Editing a minibinder against a SPOR domain-containing protein

The target is a SPOR domain-containing protein from Sphingobacteriales bacterium UPWRP_1.

Target sequence: MKKTILYMVVAVTVLWGGCRHGKKTQVSPQPPATEIITPLPPEQPPAALIGGYTKDQIYFKVQIGAFVVPVAENDAFFTNVTGEEIRIDISPQGMYRYTVGRYNSYEQADLIKAELKRRGYTDAFVVAYGYDDKRIEMPMPELLKLYNSIK

Starting binder sequence: DGYVYPPTFHEKLSKEDLRDLIEFLKEIAENSSSISLAERLKELKEKLKKFFEENSDSSDGYKVPVYISLDGDRVTVRVRFYYGDDYETITLRL

Predicted complex (target, then binder):
């Protein structure tokens, strides 16, 4: 019927980005003529937040699987990532997401994804996190469009 | 890419219907049965068929192929949803 699994994550991320937004609302009383139309400090163009983060606050991992039921520690699923640091992230819907690595660029993570697919992790895909280790739940194509539009 | 098998279901779902599919799979996982593997597979396919019959009219959303496979004594369901040429996969192992 109606359960909003995909939306709950986006709402959390937006709230974090909004905190920076609020400090601009009350400050505009100083009237340098030109700046009234561009509040100052500025500038950043808004940081063009991506799920509540600036570009520099985002890092990437490779998710090797997402499971409704947790995978036992001795499961054969982990055979080809022995020696990798595997992290487990529990989605708001209670799904168990298994990730490896921490990469500062999408391109680097994408190379690791390709290697993991060759090892048999055919469902591997790149995912994004904020500096505070919260998963950015935006679909990756949408995230990358925004990410690549920002210097 | 991925699986040698064709998907068991190959429908399009809106974002809302995809959410409903994921919740439906969670309910199946919570209600797993001690019946035989063959009967679990049959029941799963019938439930998914009914789900898609009820929701297929929301047809301009994401492509959501569903792959059902057997791995020993387990039934594995993979739901792929595509964003153009890219995709994400969610797995249920029963």
């Amino acid at each position: 019927m109606k359960k909003t699994i995909l939306y709950m994550v986006v709402a959390v991320t937006v709230l974090w980005g909004g905190c920076r937004h609020g400090k601009k609302t009350q400050v505009s009383p100083q009237p340098p003529a030109t700046e009234i139309i561009t509040p100052l400090p500025p500038e950043q163009p808004p940081a063009a937040l991506i799920g509540g983060y600036t570009k520099d606050q985002i890092y990437f991992k490779v998710q090797i699987g997402a499971f409704v039921v947790p995978v036992a520690e001795n499961d054969a699923f982990f055979t080809n990532v022995t020696g990798e640091e595997i992290r487990i992230d529990i989605s708001p819907q209670g799904m168990y997401r298994y990730t490896v690595g921490r990469y500062n660029s999408y391109e680097q993570a994408d190379l690791i994804k390709a290697e993991l697919k060759r090892r048999g992790y055919t469902d591997a895909f790149v995912v994004a996190y904020g500096y505070d280790d919260k998963r950015i739940e935006m679909p990756m194509p949408e995230l990358l469009k925004l990410y690549n539009s920002i210097k | 890419d991925g699986y040698v098998y064709p998907p068991t279901f190959h429908e399009k779902l809106s974002k809302e219907d995809l959410r409903d599919l994921i919740e439906f799979l969670k309910e199946i996982a919570e209600n797993s049965s001690s019946i035989s593997l063959a009967e679990r597979l049959k029941e799963l396919k019938e439930k998914l068929k009914k789900f898609f019959e009820e929701n297929s009219d929301s047809s301009d959303g994401y492509k959501v192929p569903v792959y059902i496979s057997l791995d020993g004594d387990r039934v594995t369901v993979r739901v792929r949803f595509y964003y153009g040429d890219d995709y994400e996969t969610i797995t249920l192992r029963l």

All structures and binding effects described here are computer predictions, not measurements.

Round 1 makes three edits in the binder's first helix: Leu18 to Ile, Arg19 to Ala and Ala29 to Tyr. Leu18 and Arg19 have no stable contact with the target, and Ala29 only grazes target Val69. The combination is predicted to be advantageous and becomes the best design so far. In a shifted pose, Tyr29 rests against target Val69, Ala19 brushes target Gln93, and Ile18 has no regular partner. The larger ring probably covers the valine better than a methyl group can, although no single edit can be given the credit.

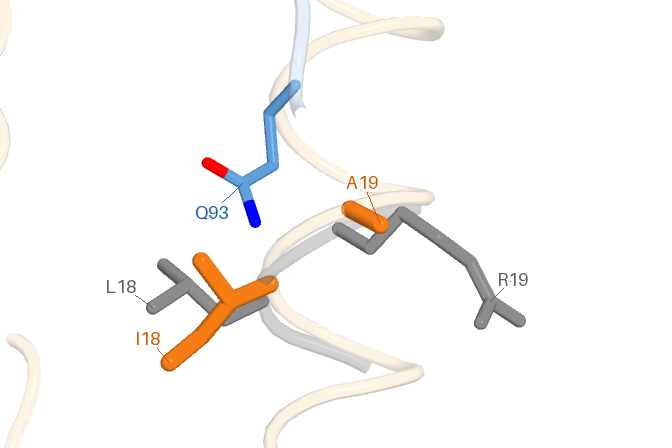
Arg19 to Ala and Leu18 to Ile near target Gln93, with the old binder laid onto the new pose, old side chains in gray, new ones in orange and the target in blue. Dashes in these pictures mark polar contacts in a single prediction; some don't hold up in repeat predictions, and the text doesn't count them.

Round 2 changes Ile22 to Met in the same helix, where the isoleucine lies against target Gln93 and Met95. The edit is computed to be favorable and is carried forward. Met22 keeps both partners and adds target Val68 and Gly94, while the binder moves so that its Ile18 meets target Gln93. A longer, more flexible nonpolar side chain seems to spread better over this patch.

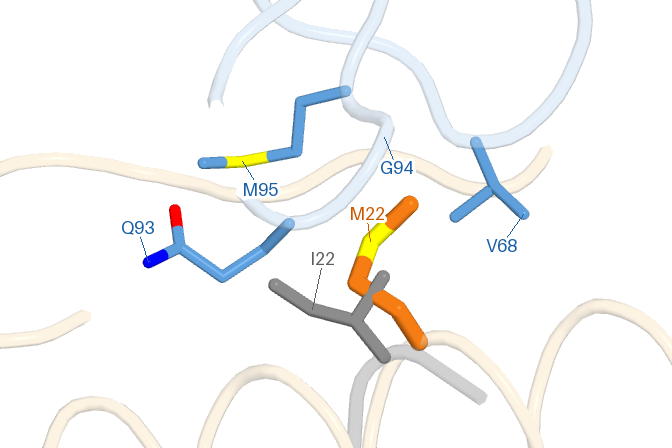
Ile22 to Met, with target Val68, Gln93, Gly94 and Met95.

Round 3 tries Arg74 to Val in the binder's third strand. The arginine forms a salt bridge with target Asp75. Compared with the best design so far, the variant is predicted to be severely damaged, and Arg74 stays. No reliable pose emerges, so the valine's contacts are unknown. Removing a positive charge opposite the aspartate is one plausible cause, though an effect on the binder's own sheet is also possible.

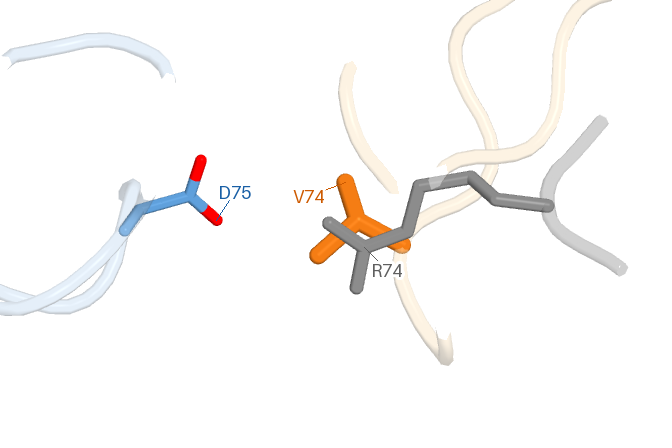
Arg74 to Val near target Asp75, with the variant laid onto the earlier design's pose.

In round 4 the edit is Leu25 to Met, at a first-helix position that leans on target Val68. It is computed to be strongly unfavorable and is dropped. Met25 makes no lasting target contact, the pose moves, and binder Met22 loses target Gly94. Nonpolar character alone is apparently not enough here, and the branched shape of leucine may be what fits against the valine.

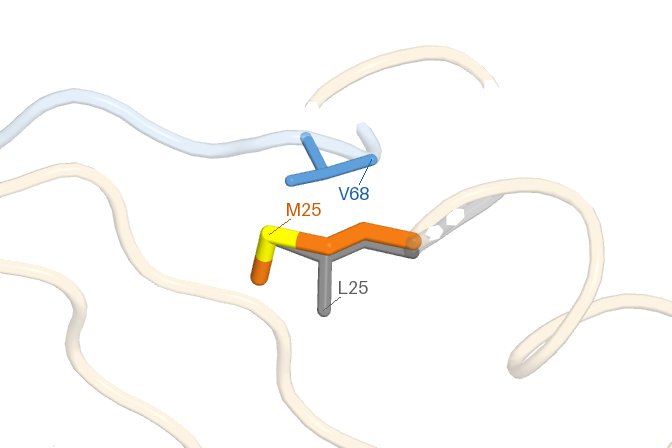
Leu25 to Met, with target Val68.

Round 5 changes Pro7 to Phe in the binder's first strand, where the proline has no consistent target partner. The prediction is advantageous, and Phe7 joins the best design so far. The phenylalanine does not engage the target either, but the pose adjusts and binder Glu88 gains a salt bridge with target Arg97. The benefit may be indirect, since proline lacks the backbone amide hydrogen used in strand pairing and replacing it could settle the sheet.

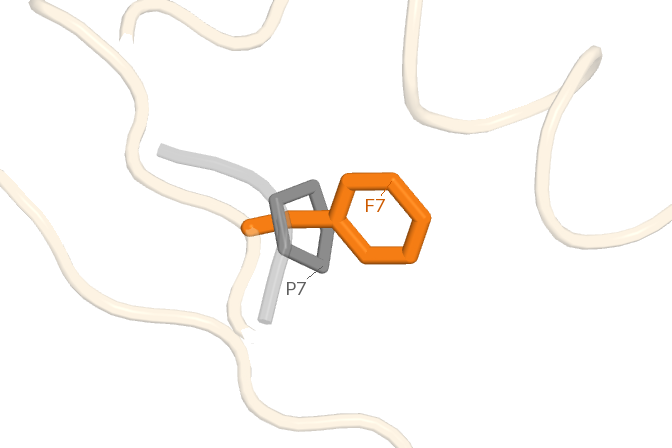
Pro7 to Phe, with the old binder laid onto the new pose and no target residue close enough to draw.

Round 6 takes Glu16 to Asn, at a first-helix position that makes no persistent contact with the target. This is predicted to be highly damaging, so Glu16 remains. Asn16 also lacks a partner, and the altered pose loses the salt bridge from binder Glu88 to target Arg97. Asparagine is a poor helix former, which may matter, but the position's own contacts offer no explanation.

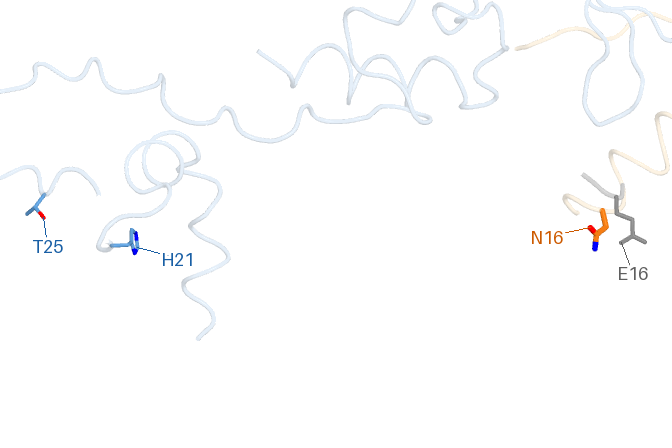
Glu16 to Asn, with target His21 and Thr25.

Round 7 changes Lys50 to Arg in the binder's second helix, where the lysine has no regular target contact. The edit is predicted to be tolerated, with no gain, and is not kept. The pose shifts, but Arg50 finds no partner. A neutral result is reasonable for an exchange of positive side chains that do not engage the target.

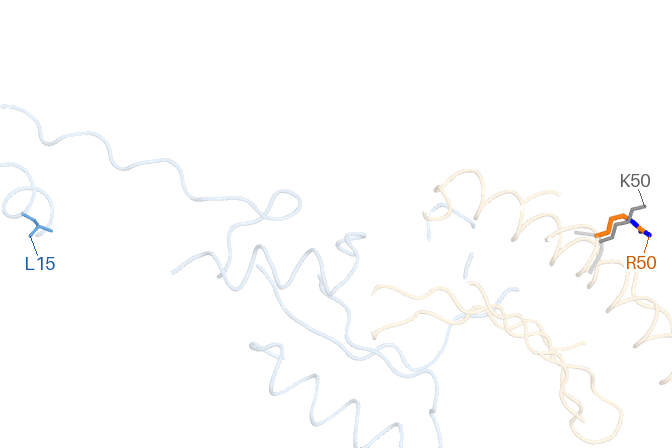
Lys50 to Arg, with target Leu15.

Round 8 combines Phe9 to Leu in the binder's first strand, Leu13 to Phe in a loop and Glu16 to Ile in the first helix. None of the old residues holds a contact with the target. The set is computed to be neutral, and the best design so far stands. The new residues make no stable contacts either. As the pose moves, binder Arg74 and Asp86 gain salt bridges with target Asp75 and Lys113, respectively, while binder Glu88 loses its hydrogen bond to target Gln63 and its bridge to target Arg97. These changes may offset each other. At least in this combination, position 16 does not need a negative charge.

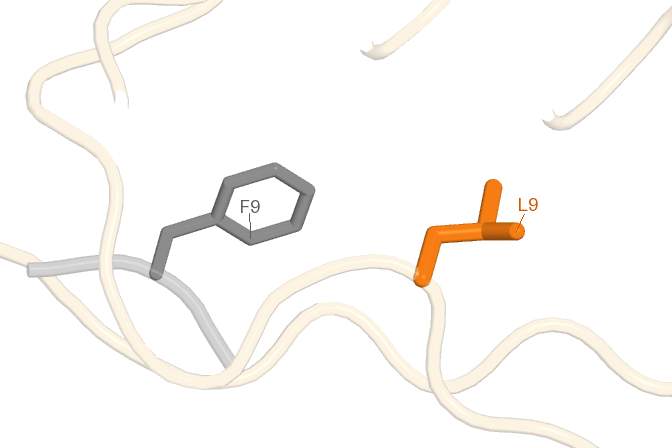
Phe9 to Leu, with the old binder laid onto the new pose and no target residue within drawing range.

Round 9 changes Ile90 to Thr in the binder's fourth strand, where the isoleucine presses against target Met95. The computed effect is strongly unfavorable, and the edit is discarded. The variant cannot be placed on the target with confidence. Threonine keeps the branched shape that suits a strand, so the likely problem is its hydroxyl group facing a nonpolar surface.

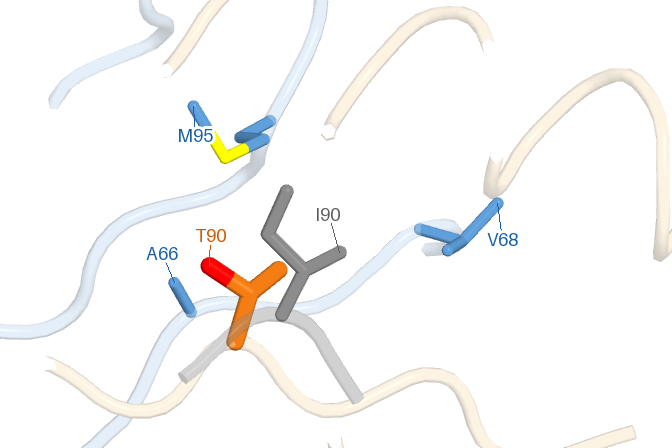
Ile90 to Thr, laid onto the earlier design's pose, with target Ala66, Val68 and Met95.

Round 10 brings together Lys12 to Arg in a binder loop, Lys50 to Phe in the second helix and Leu92 to Phe in the fourth strand. Lys12 just reaches target Pro139, Lys50 has no partner, and Leu92 sits against target Val68. Together the edits are predicted to be very damaging, and none is kept. The modelled pose is too uncertain to assign contacts. A ring at position 92 might crowd the valine, but the other edits could also be responsible.

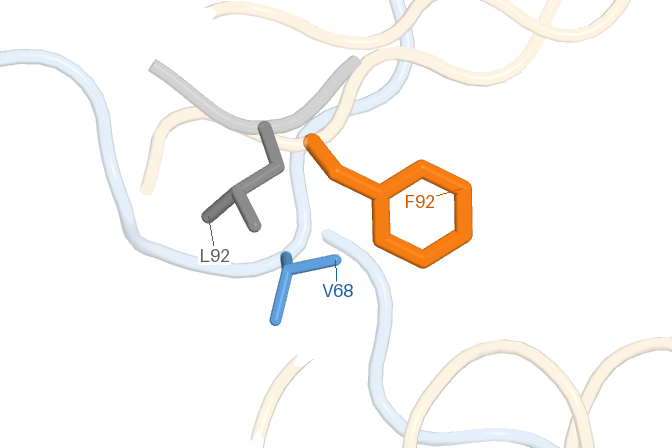
Leu92 to Phe, with target Val68.

Round 11 tries Ser14 to Ala in the loop before the binder's first helix, where the serine has no lasting target contact. It is computed to be highly unfavorable, and Ser14 stays. Ala14 has no partner either, but the binder moves: its Ile18, Leu25 and Glu88 lose target Gln93, Val68 and Arg97, respectively. Serine often caps the start of a helix, so its hydroxyl may help position the helix that meets the target.

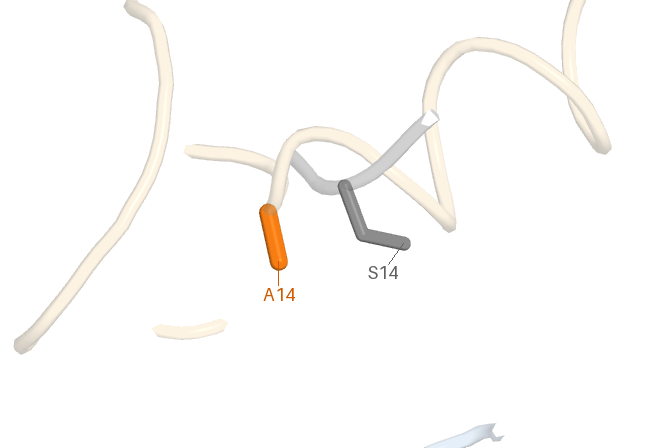
Ser14 to Ala, with the old binder laid onto the new pose and no target residue near enough to show.

Round 12 changes Ile18 to Glu in the first helix, where the isoleucine rests on target Gln93. A severely damaging effect is predicted, and Ile18 is retained. No trustworthy pose is found. A charged group may be hard to accommodate where a nonpolar side chain fits, either against the target or within the binder's fold.

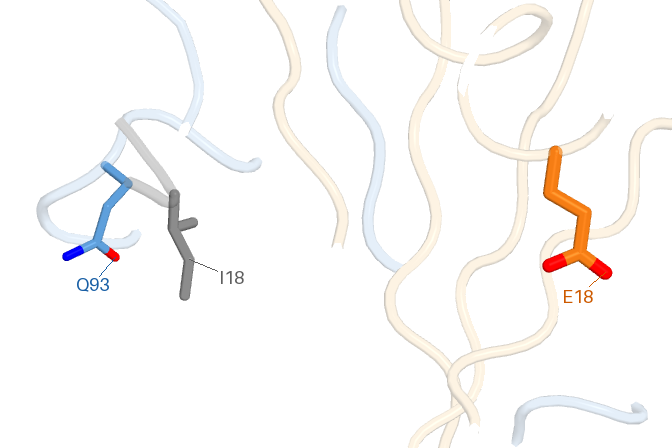
Ile18 to Glu near target Gln93, with the variant laid onto the earlier design's pose.

In round 13 the edit is Arg93 to Ile in the binder's fourth strand. The arginine lies along target Phe67 and forms a salt bridge with target Asp75. The change is predicted to be tolerated, without benefit, and is not carried forward. Ile93 keeps the contact with the ring. In the shifted pose binder Arg74 pairs with target Asp75, while binder Glu88 loses target Gln63 and Arg97. One arginine may be standing in for the other.

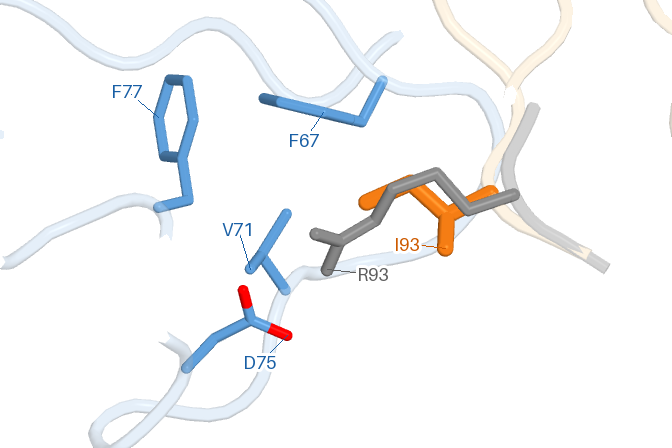
Arg93 to Ile, with target Phe67, Val71, Asp75 and Phe77.

Round 14 changes Pro6 to Asp in the binder's first strand, along with Asp86 to Gln and Ile90 to Val in the fourth. Pro6 has no stable partner, Asp86 grazes target Met140, and Ile90 contacts target Met95. The set is computed to be favorable, and all three edits enter the best design so far.

In the new pose, Gln86 lies against target Phe125, Met140 and Pro141 and hydrogen bonds to the backbone of target Val126 and Met140. Val90 meets target Ala66, Phe67, Val68 and Met95, and binder Phe81 also reaches that methionine. Asp6 makes no regular contact. Glutamine is longer than aspartate and can donate hydrogen bonds, while valine may let the strand sit closer and, unlike threonine, stays nonpolar. The separate contributions of the edits remain unknown.

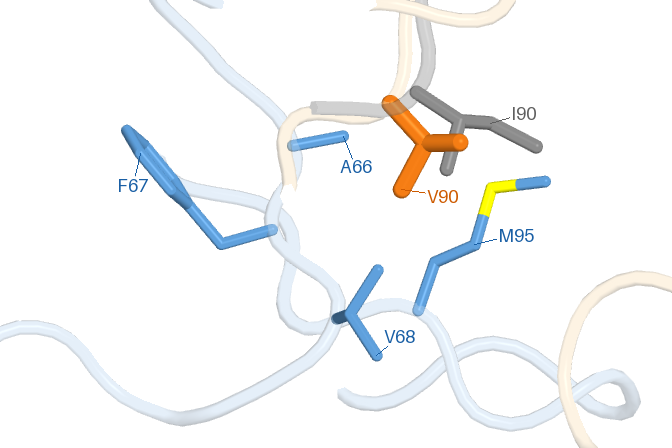
Ile90 to Val, with target Ala66, Phe67, Val68 and Met95.

Round 15 changes Ile28 to Val, at a first-helix position with no consistent target contact. This is computed to be unfavorable, and Ile28 remains. Val28 has no partner either, so the contacts do not explain the result. The smaller side chain may support the binder's helix less well.

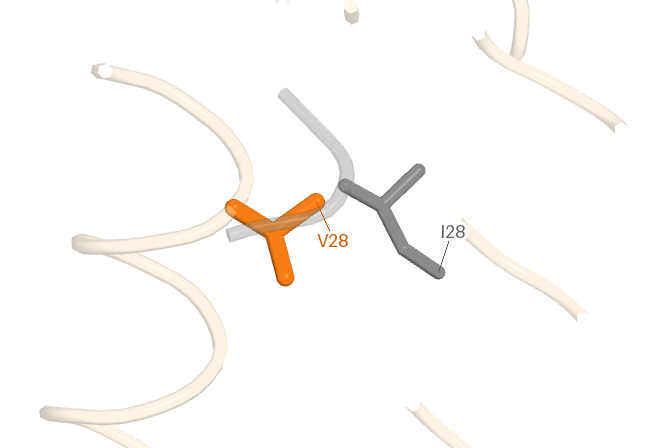
Ile28 to Val, with no target residue close enough to draw.

Round 16 tries Leu25 to Pro, where the binder's leucine lies against target Val68. The edit is predicted to be highly damaging and is dropped. Pro25 loses that contact, and the pose changes. Binder Lys15 now reaches target Gln93, but binder Met22, Tyr29 and Phe81 lose target Gln93, Val69 and Met95, respectively. As with methionine, the fit of leucine is gone, and proline probably distorts the helix as well.

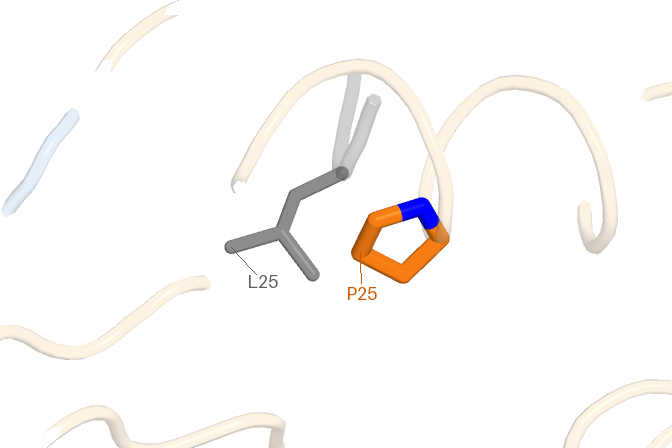
Leu25 to Pro, with the old binder laid onto the new pose and no target residue within drawing range.

Round 17 changes Tyr62 to Ile in the binder's second strand, where the tyrosine has no persistent target partner. The computed effect is neutral, and the edit is not kept. Ile62 does not engage the target, and binder Val90 loses its contact with target Met95. The tyrosine ring appears to matter little for predicted binding.

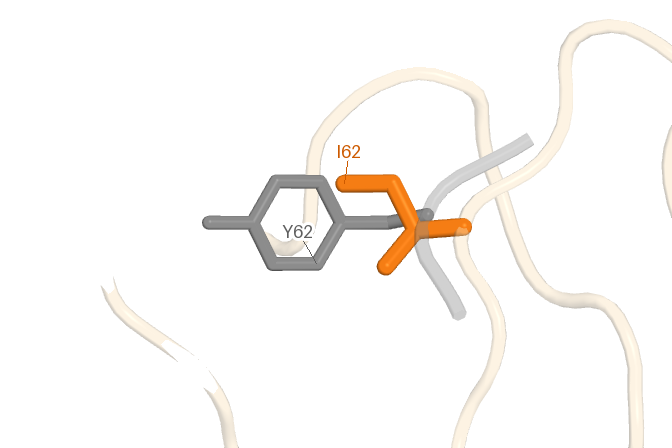
Tyr62 to Ile, with no target residue near enough to show.

The best design overall comes from round 14. It carries Pro6 to Asp, Pro7 to Phe, Leu18 to Ile, Arg19 to Ala, Ile22 to Met, Ala29 to Tyr, Asp86 to Gln and Ile90 to Val. It is computed to be far more favorable than the start, and its interface is modelled with confidence.

Final binder sequence: DGYVYDFTFHEKLSKEDIADLMEFLKEIYENSSSISLAERLKELKEKLKKFFEENSDSSDGYKVPVYISLDGDRVTVRVRFYYGDQYETVTLRL

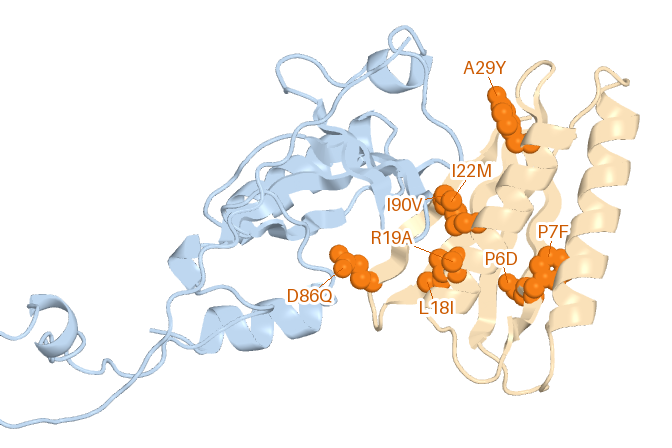
The whole final complex, with the target in pale blue, the binder in pale orange and the side chains that differ from the start as orange spheres.

The predictions favor a binder that pairs a strand with the target and covers the neighboring surface with a helix. In the fourth strand, binder Thr91 makes backbone hydrogen bonds with target Ala66 and Val68, flanked by the binder's nonpolar Val90 and Leu92. In the helix, the favored design has Ile18 and a small Ala19 at target Gln93, a flexible Met22 spanning target Val68, Gln93 and Met95, a branched Leu25 on target Val68, and an aromatic Tyr29 on target Val69.

Around this core, the models favor complementary polar groups. Binder Gln86 offers an amide to the target backbone, and binder Glu88 meets target Gln63 and Arg97, although some tolerated variants lose both of those glutamate contacts. Binder Arg78, Arg80 and Thr89 engage target Asp123, and an arginine at binder position 93 or 74 pairs with target Asp75. The predictions argue against polar side chains at binder positions 18 and 90, methionine or proline at 25, and valine at 74. They also disfavor alanine at 14, asparagine at 16 and valine at 28, so a position without a target contact is not automatically free to change.